The site on this target, a helix-turn-helix domain-containing protein from Enterobacteriaceae, poses a mixed chemical problem. Aromatic rings, small residues and charges of both signs lie close together where helices give way to loops, so a binder has to cover nonpolar surface without stranding the polar groups beside it.

The target sequence is: MQSPLRNVRKAHGFTLQHVAAGVQVNPATLSRIERLEQVPSIDLAERLANFFKGEISEMQILYRVEKRRWSIAMQ

The binder, a 119-residue nanobody, starts as: QVQLQESGGGLVQSGGSLRLSCAASRNISSLKAVGWYRQAPGNQRELVASITNDGTTNYVDSVKGRFTISRDIAENTVYLQMNSLNPEDTAVYYCKGIELRGPSYDAYWGKGTQVTVSS

Structure prediction before any mutation:
Amino acid sequence: MQSPLRNVRKAHGFTLQHVAAGVQVNPATLSRIERLEQVPSIDLAERLANFFKGEISEMQILYRVEKRRWSIAMQ
Amino acid sequence: QVQLQESGGGLVQSGGSLRLSCAASRNISSLKAVGWYRQAPGNQRELVASITNDGTTNYVDSVKGRFTISRDIAENTVYLQMNSLNPEDTAVYYCKGIELRGPSYDAYWGKGTQVTVSS
């Protein structure tokens, strides 16, 4: 399953390393976020949305983990 | 700065085909990626397909098997072949070019070309 974040990154031709450097996050962390294995902080979701100039929104990044989204809202 | 000019849109019946062209004012091999996006009335602009400078293609699921993105470096043009069109494909189609700039990038957009698919 490809997340919207992974789709946008690949459509731009960017590596995980490139995007991770641009948003100042560990590439392994970005990989887990793309694979829906980790929920990004709100701050990181903002930095990712800004990095892609709004092509992907904070809501798309946060809710792309939507099979786990209720665990965010209930914590 | 990169100027992008789309062409090839029009009115077509369901099941038909169109080929869109995106002509660039500079060498397209200098762009990190070129992509096609579309926007239907009332919707956000959405990715359709992209081709990166290494030739790798990417497609959203809704167009896989029906659309093909390609490029002609000598003609400085990127194409989107659209087959088996249906009314849900009706939108303004935009070409987007990506140019790396340090840890970030610049994006360049064409003016768009209308595709209308009648039932």
């Amino acid at each position: 399953m490809q997340s919207p974040l992974r789709n946008v990154r690949k459509a731009h031709g960017f590596t995980l390393q490139h995007v991770a450097a641009g948003v100042q996050v560990n590439p392994a962390t970005l990989s887990r976020i793309e694979r829906l294995e980790q929920v990004p902080s709100i701050d990181l979701a903002e930095r990712l949305a800004n990095f892609f100039k709004g092509e992907i929104s904070e809501m798309q990044i946060l809710y792309r983990v939507e099979k786990r989204r209720w665990s965010i809202a209930m914590q | 700065q990169v100027q992008l000019q789309e062409s090839g849109g029009g009115l077509v019946q369901s099941g038909g085909s169109l080929r869109l062209s995106c002509a660039a004012s500079r060498n397209i091999s200098s762009l990190k990626a070129v992509g096609w996006y579309r926007q239907a009335p009332g919707n956000q602009r959405e990715l359709v397909a992209s081709i990166t400078n290494d030739g790798t293609t990417n497609y959203v699921d809704s167009v896989k098997g029906r659309f093909t993105i390609s490029r002609d470096i000598a003609e400085n043009t990127v194409y989107l072949q659209m087959n088996s069109l249906n009314p849900e494909d009706t939108a303004v189609y935009y070409c987007k070019g990506i140019e790396l700039r340090g840890p970030s990038y610049d994006a360049y957009w064409g003016k768009g070309t209308q595709v209308t698919v009648s039932s």

All structures and outcomes here are computed predictions, untested by experiment. Each trial mutates the current lead, the best binder so far, and numbering runs sequentially along each chain rather than by an antibody scheme.

## Trial 1: Moving charges around

In the binder's CDR2, S50R replaces a serine that touches target Ala11 and hydrogen-bonds to its backbone. In CDR3, K96L removes a lysine bonded to target His12 and Glu55, L100R a leucine against target Phe14, and R101N an arginine near target Lys53.

Together they appear to impair predicted binding severely. No reliable bound arrangement emerges, so lost bonds cannot be told apart from added bulk as the cause.

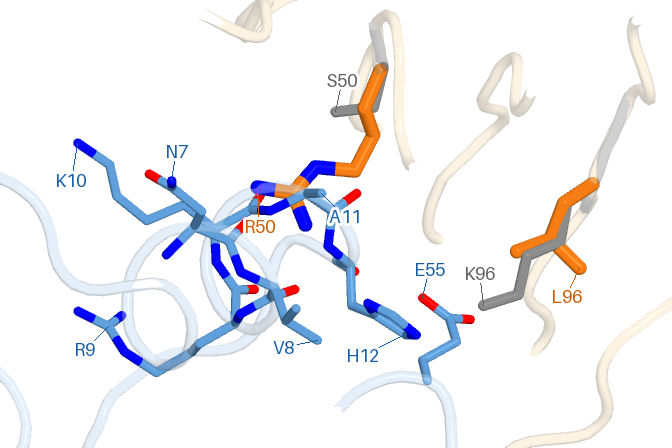
S50R and K96L are overlaid on the lead's pose near target Ala11, His12 and Glu55, with old side chains gray, new ones orange and target residues blue. The close-ups each come from a single predicted structure, whose polar contacts are dashed; the text follows the consensus of the predictions, so the two can differ.

## Trial 2: An amide at 105

Y105Q changes a CDR3 tyrosine that lies against target His12, Phe14 and Lys53. It hydrogen-bonds to His12, to the target backbone at Phe51 and Phe52, and through its own backbone to Lys53.

Predicted binding with Y105Q worsens sharply, and the starting design stays. The variant cannot be placed with confidence, probably because glutamine lacks the ring's broad packing face.

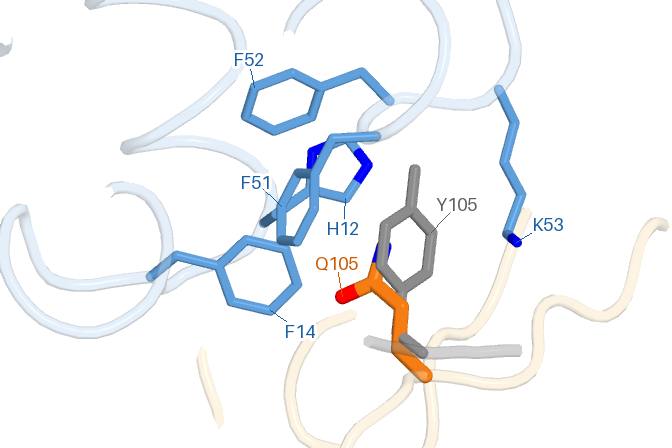
Y105Q is overlaid on the lead's pose among target His12, Phe14, Phe51, Phe52 and Lys53.

## Trial 3: CDR2 and CDR3 together

S50T alters the serine bonded to target Ala11, and I98Q an isoleucine resting on target His12. P103F and S104N change residues that only graze the target, the first at His18 and Phe51, the second at Lys53.

When this set is modeled, the complex is greatly destabilized. Its geometry is too uncertain to reveal which mutation is responsible.

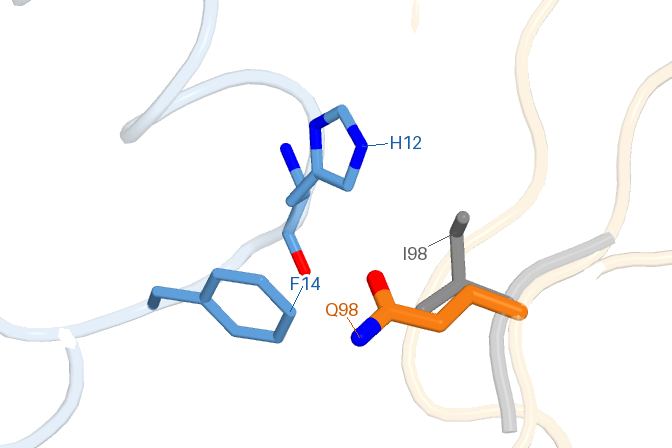
I98Q is overlaid on the lead's pose beside target His12 and Phe14.

## Trial 4: An acid at 107

A107D puts a negative charge in place of a CDR3 alanine with no steady target contact.

The variant gains predicted affinity and becomes the current lead. Binder Asp107 forms a salt bridge with target Lys53, and binder Lys32 now reaches target Phe14. The new charge pair plausibly outweighs the costs: the aspartate sits near target Glu55, and binder Tyr105 loses its hydrogen bonds to target His12 and Phe52.

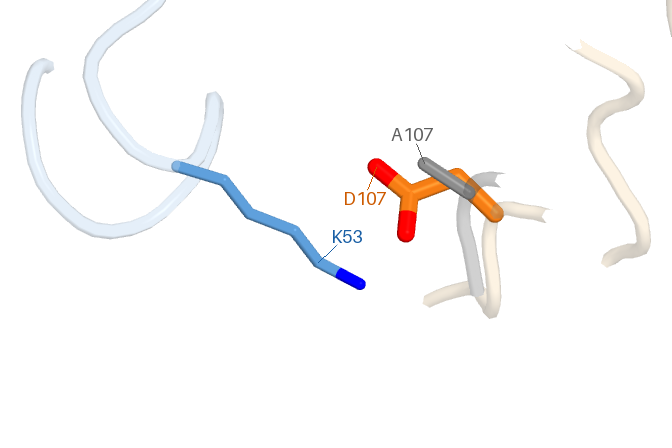
A107D is shown with target Lys53.

## Trial 5: Glutamine in a new background

Y105Q returns, now alongside Asp107. Here the tyrosine nestles among target His12, Phe14, Phe51 and Lys53, with backbone-mediated hydrogen bonds to the last two.

Of the two designs, the current lead is by far the better predicted binder. The variant again lacks a dependable pose, suggesting that the added salt bridge cannot make up for the tyrosine.

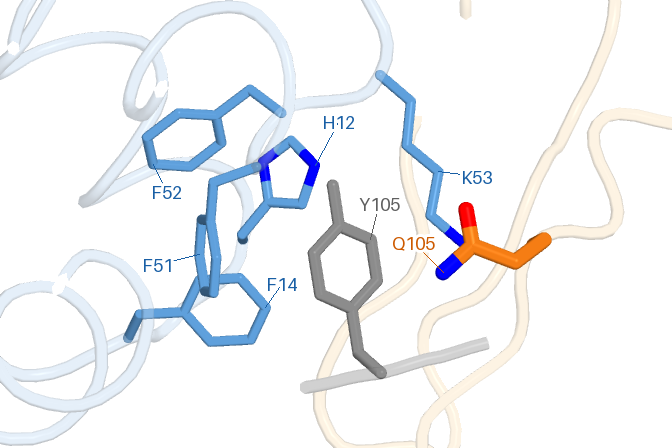
Y105Q is superimposed on the lead's pose near target His12, Phe14, Phe51 and Lys53.

## Trial 6: Leucine at 105

Y105L offers a purely hydrophobic side chain to the same target rings that surround the tyrosine.

Carrying Y105L, the binder is expected to attach much less firmly, and its placement is unclear. Hydrophobicity alone seems insufficient, since leucine lacks tyrosine's reach, flat face and hydroxyl.

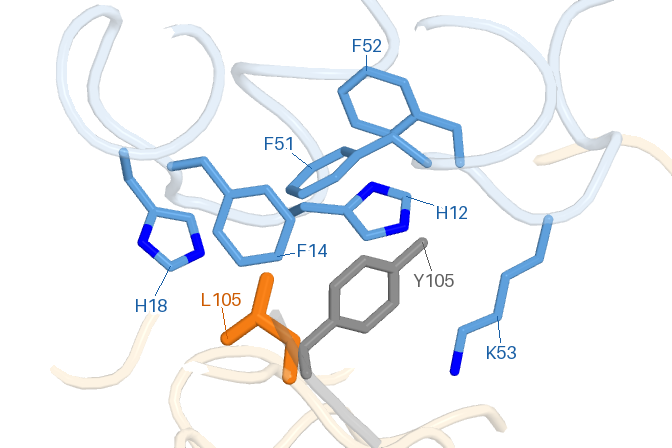
Y105L is overlaid on the lead's pose near target His12, Phe14, Phe51 and Lys53.

## Trial 7: An amide in CDR1

A33N enlarges a binder alanine that rests on target His12.

A33N appears to improve predicted binding and joins A107D in the current lead. The asparagine keeps that contact and adds a hydrogen bond to the backbone of target Ala11, a likely source of the gain. Nearby packing shifts too: binder Asn58 and Pro103 meet target Ala11 and Ala21 respectively, while binder Lys32 and Ser50 lose packing contacts.

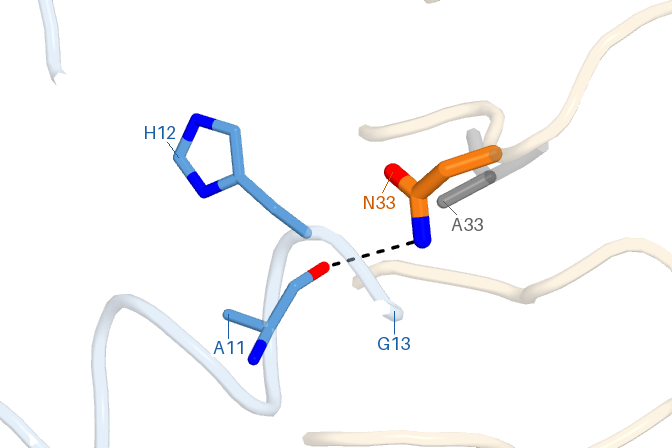
A33N is shown beside target Ala11, His12 and Gly13.

## Trial 8: Across all three loops

K32S and G102N change residues that brush the target, the first at His12 and Gly13, the second at His18. S50R replaces the serine bonded to target Ala11, and K96S the lysine that engages target His12 and Glu55.

Predicted binding with this set worsens greatly, leaving no trustworthy pose. Serine is probably too short to replace the lysine's bonds, though the other mutations may contribute.

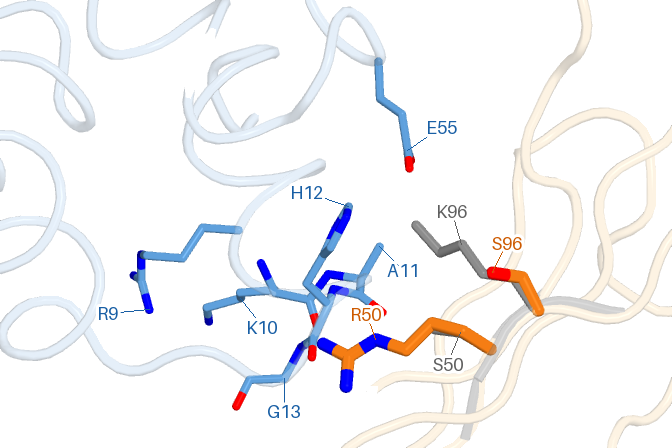
S50R and K96S are overlaid on the lead's pose near target Ala11, His12 and Glu55.

## Trial 9: One methyl group

T56S trims a CDR2 threonine that has no lasting contact with the target.

When T56S is modeled, the complex is essentially unaffected, and the lead keeps its threonine. Serine makes no steady contact either, which presumably explains the indifference.

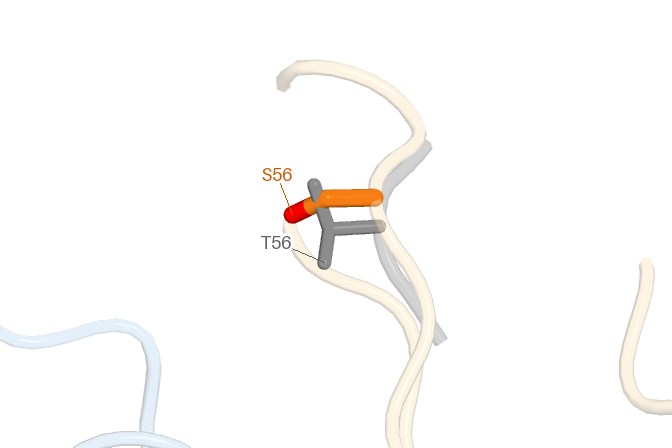
T56S is shown with no target residue close enough to draw.

## Trial 10: New charges, fewer hydroxyls

K32R changes the lysine skimming target His12 and Gly13, and T52I a CDR2 threonine against Gly13. L100E replaces the leucine on target Phe14 and His18, while Y105F removes the hydroxyl from the tyrosine bonded to target Phe51.

The variant shows a large loss of predicted affinity. Binder Arg32 bonds to the backbone of target Gly13 and touches Phe14, and binder Ile52 keeps its predecessor's contact. However, the new glutamate leaves target Phe14, and the new phenylalanine loses target His12 and Phe51 while picking up Phe52. These CDR3 losses may dominate, although neither mutation is tested alone.

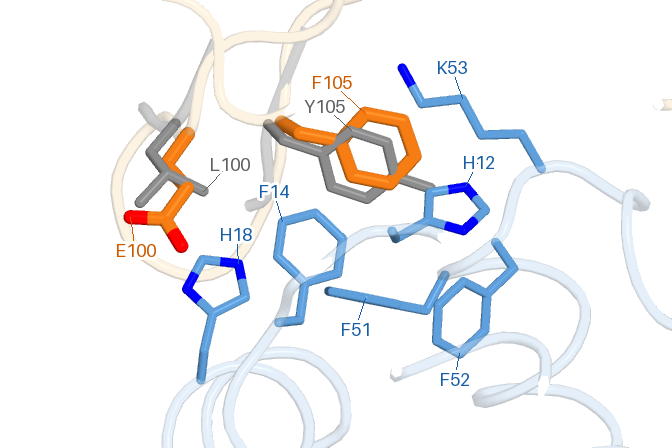
Y105F and L100E are shown among target His12, Phe14, His18, Phe51, Phe52 and Lys53.

## Trial 11: Bulkier side chains

K32Y replaces the same lightly engaged lysine, and N33L the asparagine bonded to target Ala11. P103H changes the proline on target Ala21, and S104R a serine whose backbone bonds to target His18.

Between this variant and the current lead, the prediction strongly favors the lead. The new tyrosine engages target Gly13 and Phe14, the histidine stays on Ala21, and the arginine reaches target Gly22 and Phe51. Yet binder positions 33 and 50 lose their hydrogen bonds to Ala11, and position 104 its bond to His18. The added contacts may not repay those losses.

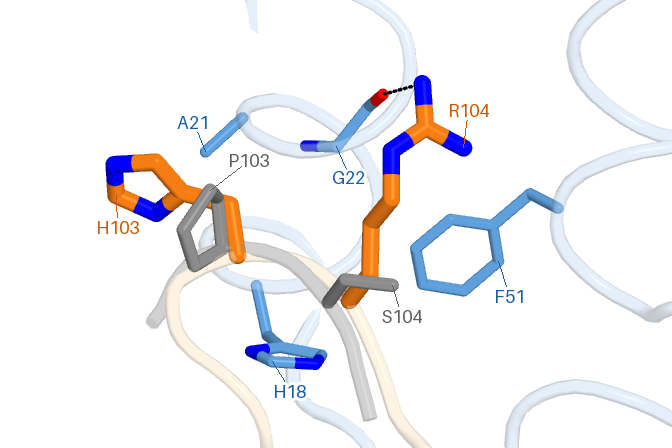
P103H and S104R are shown with target His18, Ala21, Gly22 and Phe51.

## Trial 12: Position 33 and a CDR3 stretch

N33L, P103R and S104Q replace the binder's partners for target Ala11, Ala21 and His18 respectively. Y105L replaces the tyrosine among the target's rings.

With these mutations, the binder is predicted to hold on far less firmly, and no clear pose results. Y105L was very costly alone and could be enough to explain this.

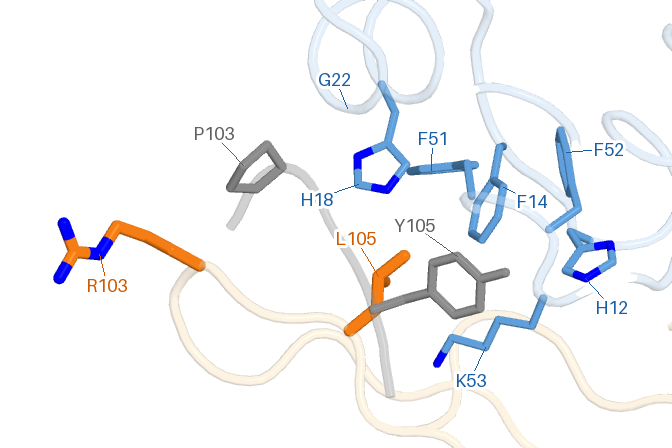
Y105L and P103R are overlaid on the lead's pose near target Phe14, His18, Gly22 and Phe51.

## Trial 13: Rings and a shifted proline

K32F replaces the lysine at the edge of target His12 and Gly13, and E99I a CDR3 glutamate without steady contacts. G102P changes the glycine grazing target His18, and P103Y the proline on target Ala21.

The combination appears to improve predicted binding, and all four mutations enter the current lead. Binder Phe32 covers target Gly13 and Phe14, and binder Asn33 gains a bond to the backbone of target His12. Contacts at the other three mutated positions are essentially unchanged. Glycine leaves room for a ring to lie close, and proline may stiffen CDR3, but no single mutation can take the credit.

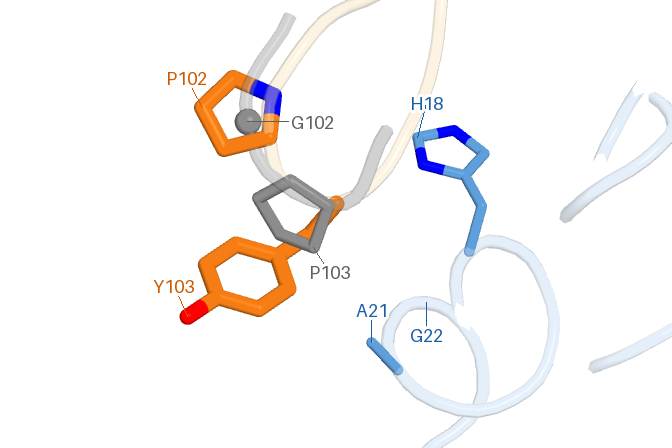
P103Y and G102P are shown near target His18, Ala21 and Gly22.

## Trial 14: Serine at 33

N33S shortens the asparagine that now bonds to the target backbone at both Ala11 and His12.

Predicted binding with N33S worsens, so the asparagine stays. Serine makes neither bond and only skims His12, probably for lack of reach. Binder Tyr105 also loses its bond to target Phe51, although binder Asp107 recovers a salt bridge to target Lys53 that had lapsed in the lead.

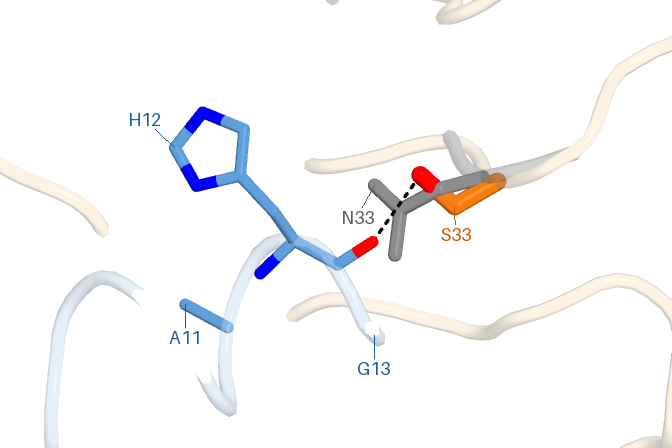
N33S is shown beside target Ala11, His12 and Gly13.

## Trial 15: Methionine at 96

K96M substitutes a neutral chain of similar size for the lysine that hydrogen-bonds to target His12 and forms a salt bridge with target Glu55.

When K96M is modeled, the complex is strongly destabilized and has no well-defined arrangement. Because the size changes little, the missing charged amine is the likely cause.

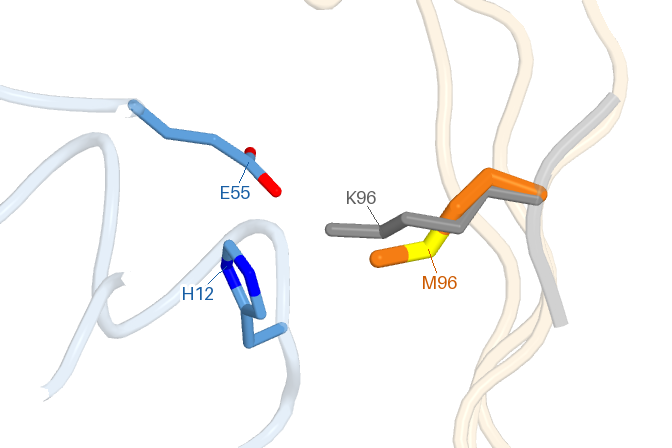
K96M is overlaid on the lead's pose beside target His12 and Glu55.

## Trial 16: Isoleucine at 105

Y105I puts a branched aliphatic residue where tyrosine contacts target His12, Phe14, Phe51 and Lys53.

The result is a steep loss of predicted affinity, with no reliable placement. Like leucine and glutamine, isoleucine probably cannot span the surface that tyrosine covers.

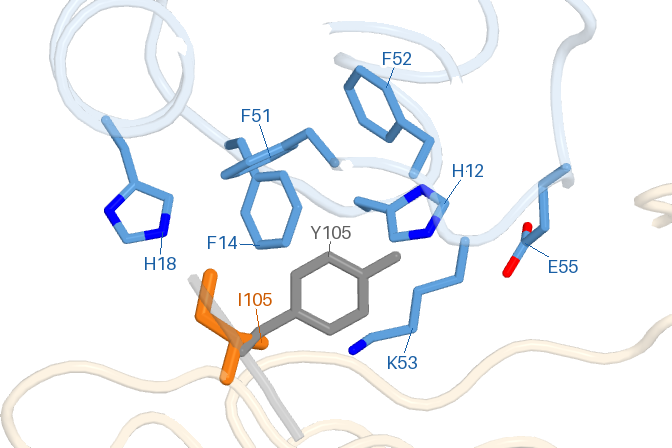
Y105I is overlaid on the lead's pose near target His12, Phe14, Phe51 and Lys53.

## Trial 17: Polar substitutions

N58E changes a CDR2 asparagine resting on target Ala11, and K96T the lysine paired with target His12 and Glu55. P102H and S104T alter the binder residues that graze and bond to target His18, respectively.

Of the two designs, the current lead is predicted to bind far better. The variant's contacts cannot be read with confidence, but losing the lysine could suffice, as K96M suggests.

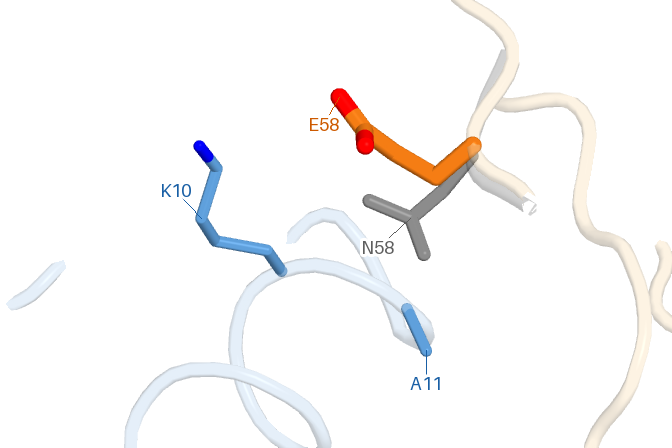
N58E is overlaid on the lead's pose beside target Lys10 and Ala11.

## What the target wants

The best design carries K32F, A33N, E99I, G102P, P103Y and A107D. It is predicted to bind far better than the start, with a confidently modeled interface.

Its sequence is: QVQLQESGGGLVQSGGSLRLSCAASRNISSLFNVGWYRQAPGNQRELVASITNDGTTNYVDSVKGRFTISRDIAENTVYLQMNSLNPEDTAVYYCKGIILRPYSYDDYWGKGTQVTVSS

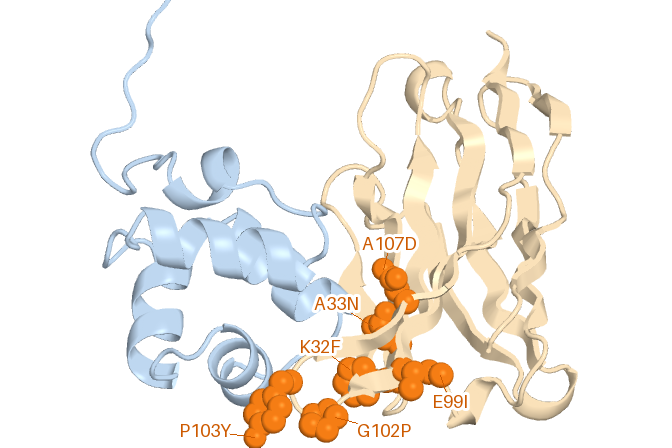
The whole final complex is shown with the target pale blue, the binder pale orange and the side chains that differ from the start as orange spheres.

Above all, the predictions favor a binder tyrosine at 105, lying among target His12, Phe14, Phe51 and Lys53, and a binder lysine at 96, linking target His12 and Glu55. They also favor asparagine at 33 to bond with the target backbone, and aspartate at 107 beside target Lys53, although its salt bridge is absent from the final model.

Around these, binder Phe32, Ile98 and Leu100 give target Phe14 a nonpolar cover, and binder Tyr103 rests on target Ala21. Binder Ser50 and the framework residue Tyr37 bond to target Ala11 and Glu55 respectively. None of these is tested alone, so their importance is less certain.

The predictions argue against neutralizing position 96, putting aliphatic or amide side chains at 105, or shortening the asparagine at 33. They also discourage adding contacts at the rim when central packing or backbone hydrogen bonds are lost in exchange.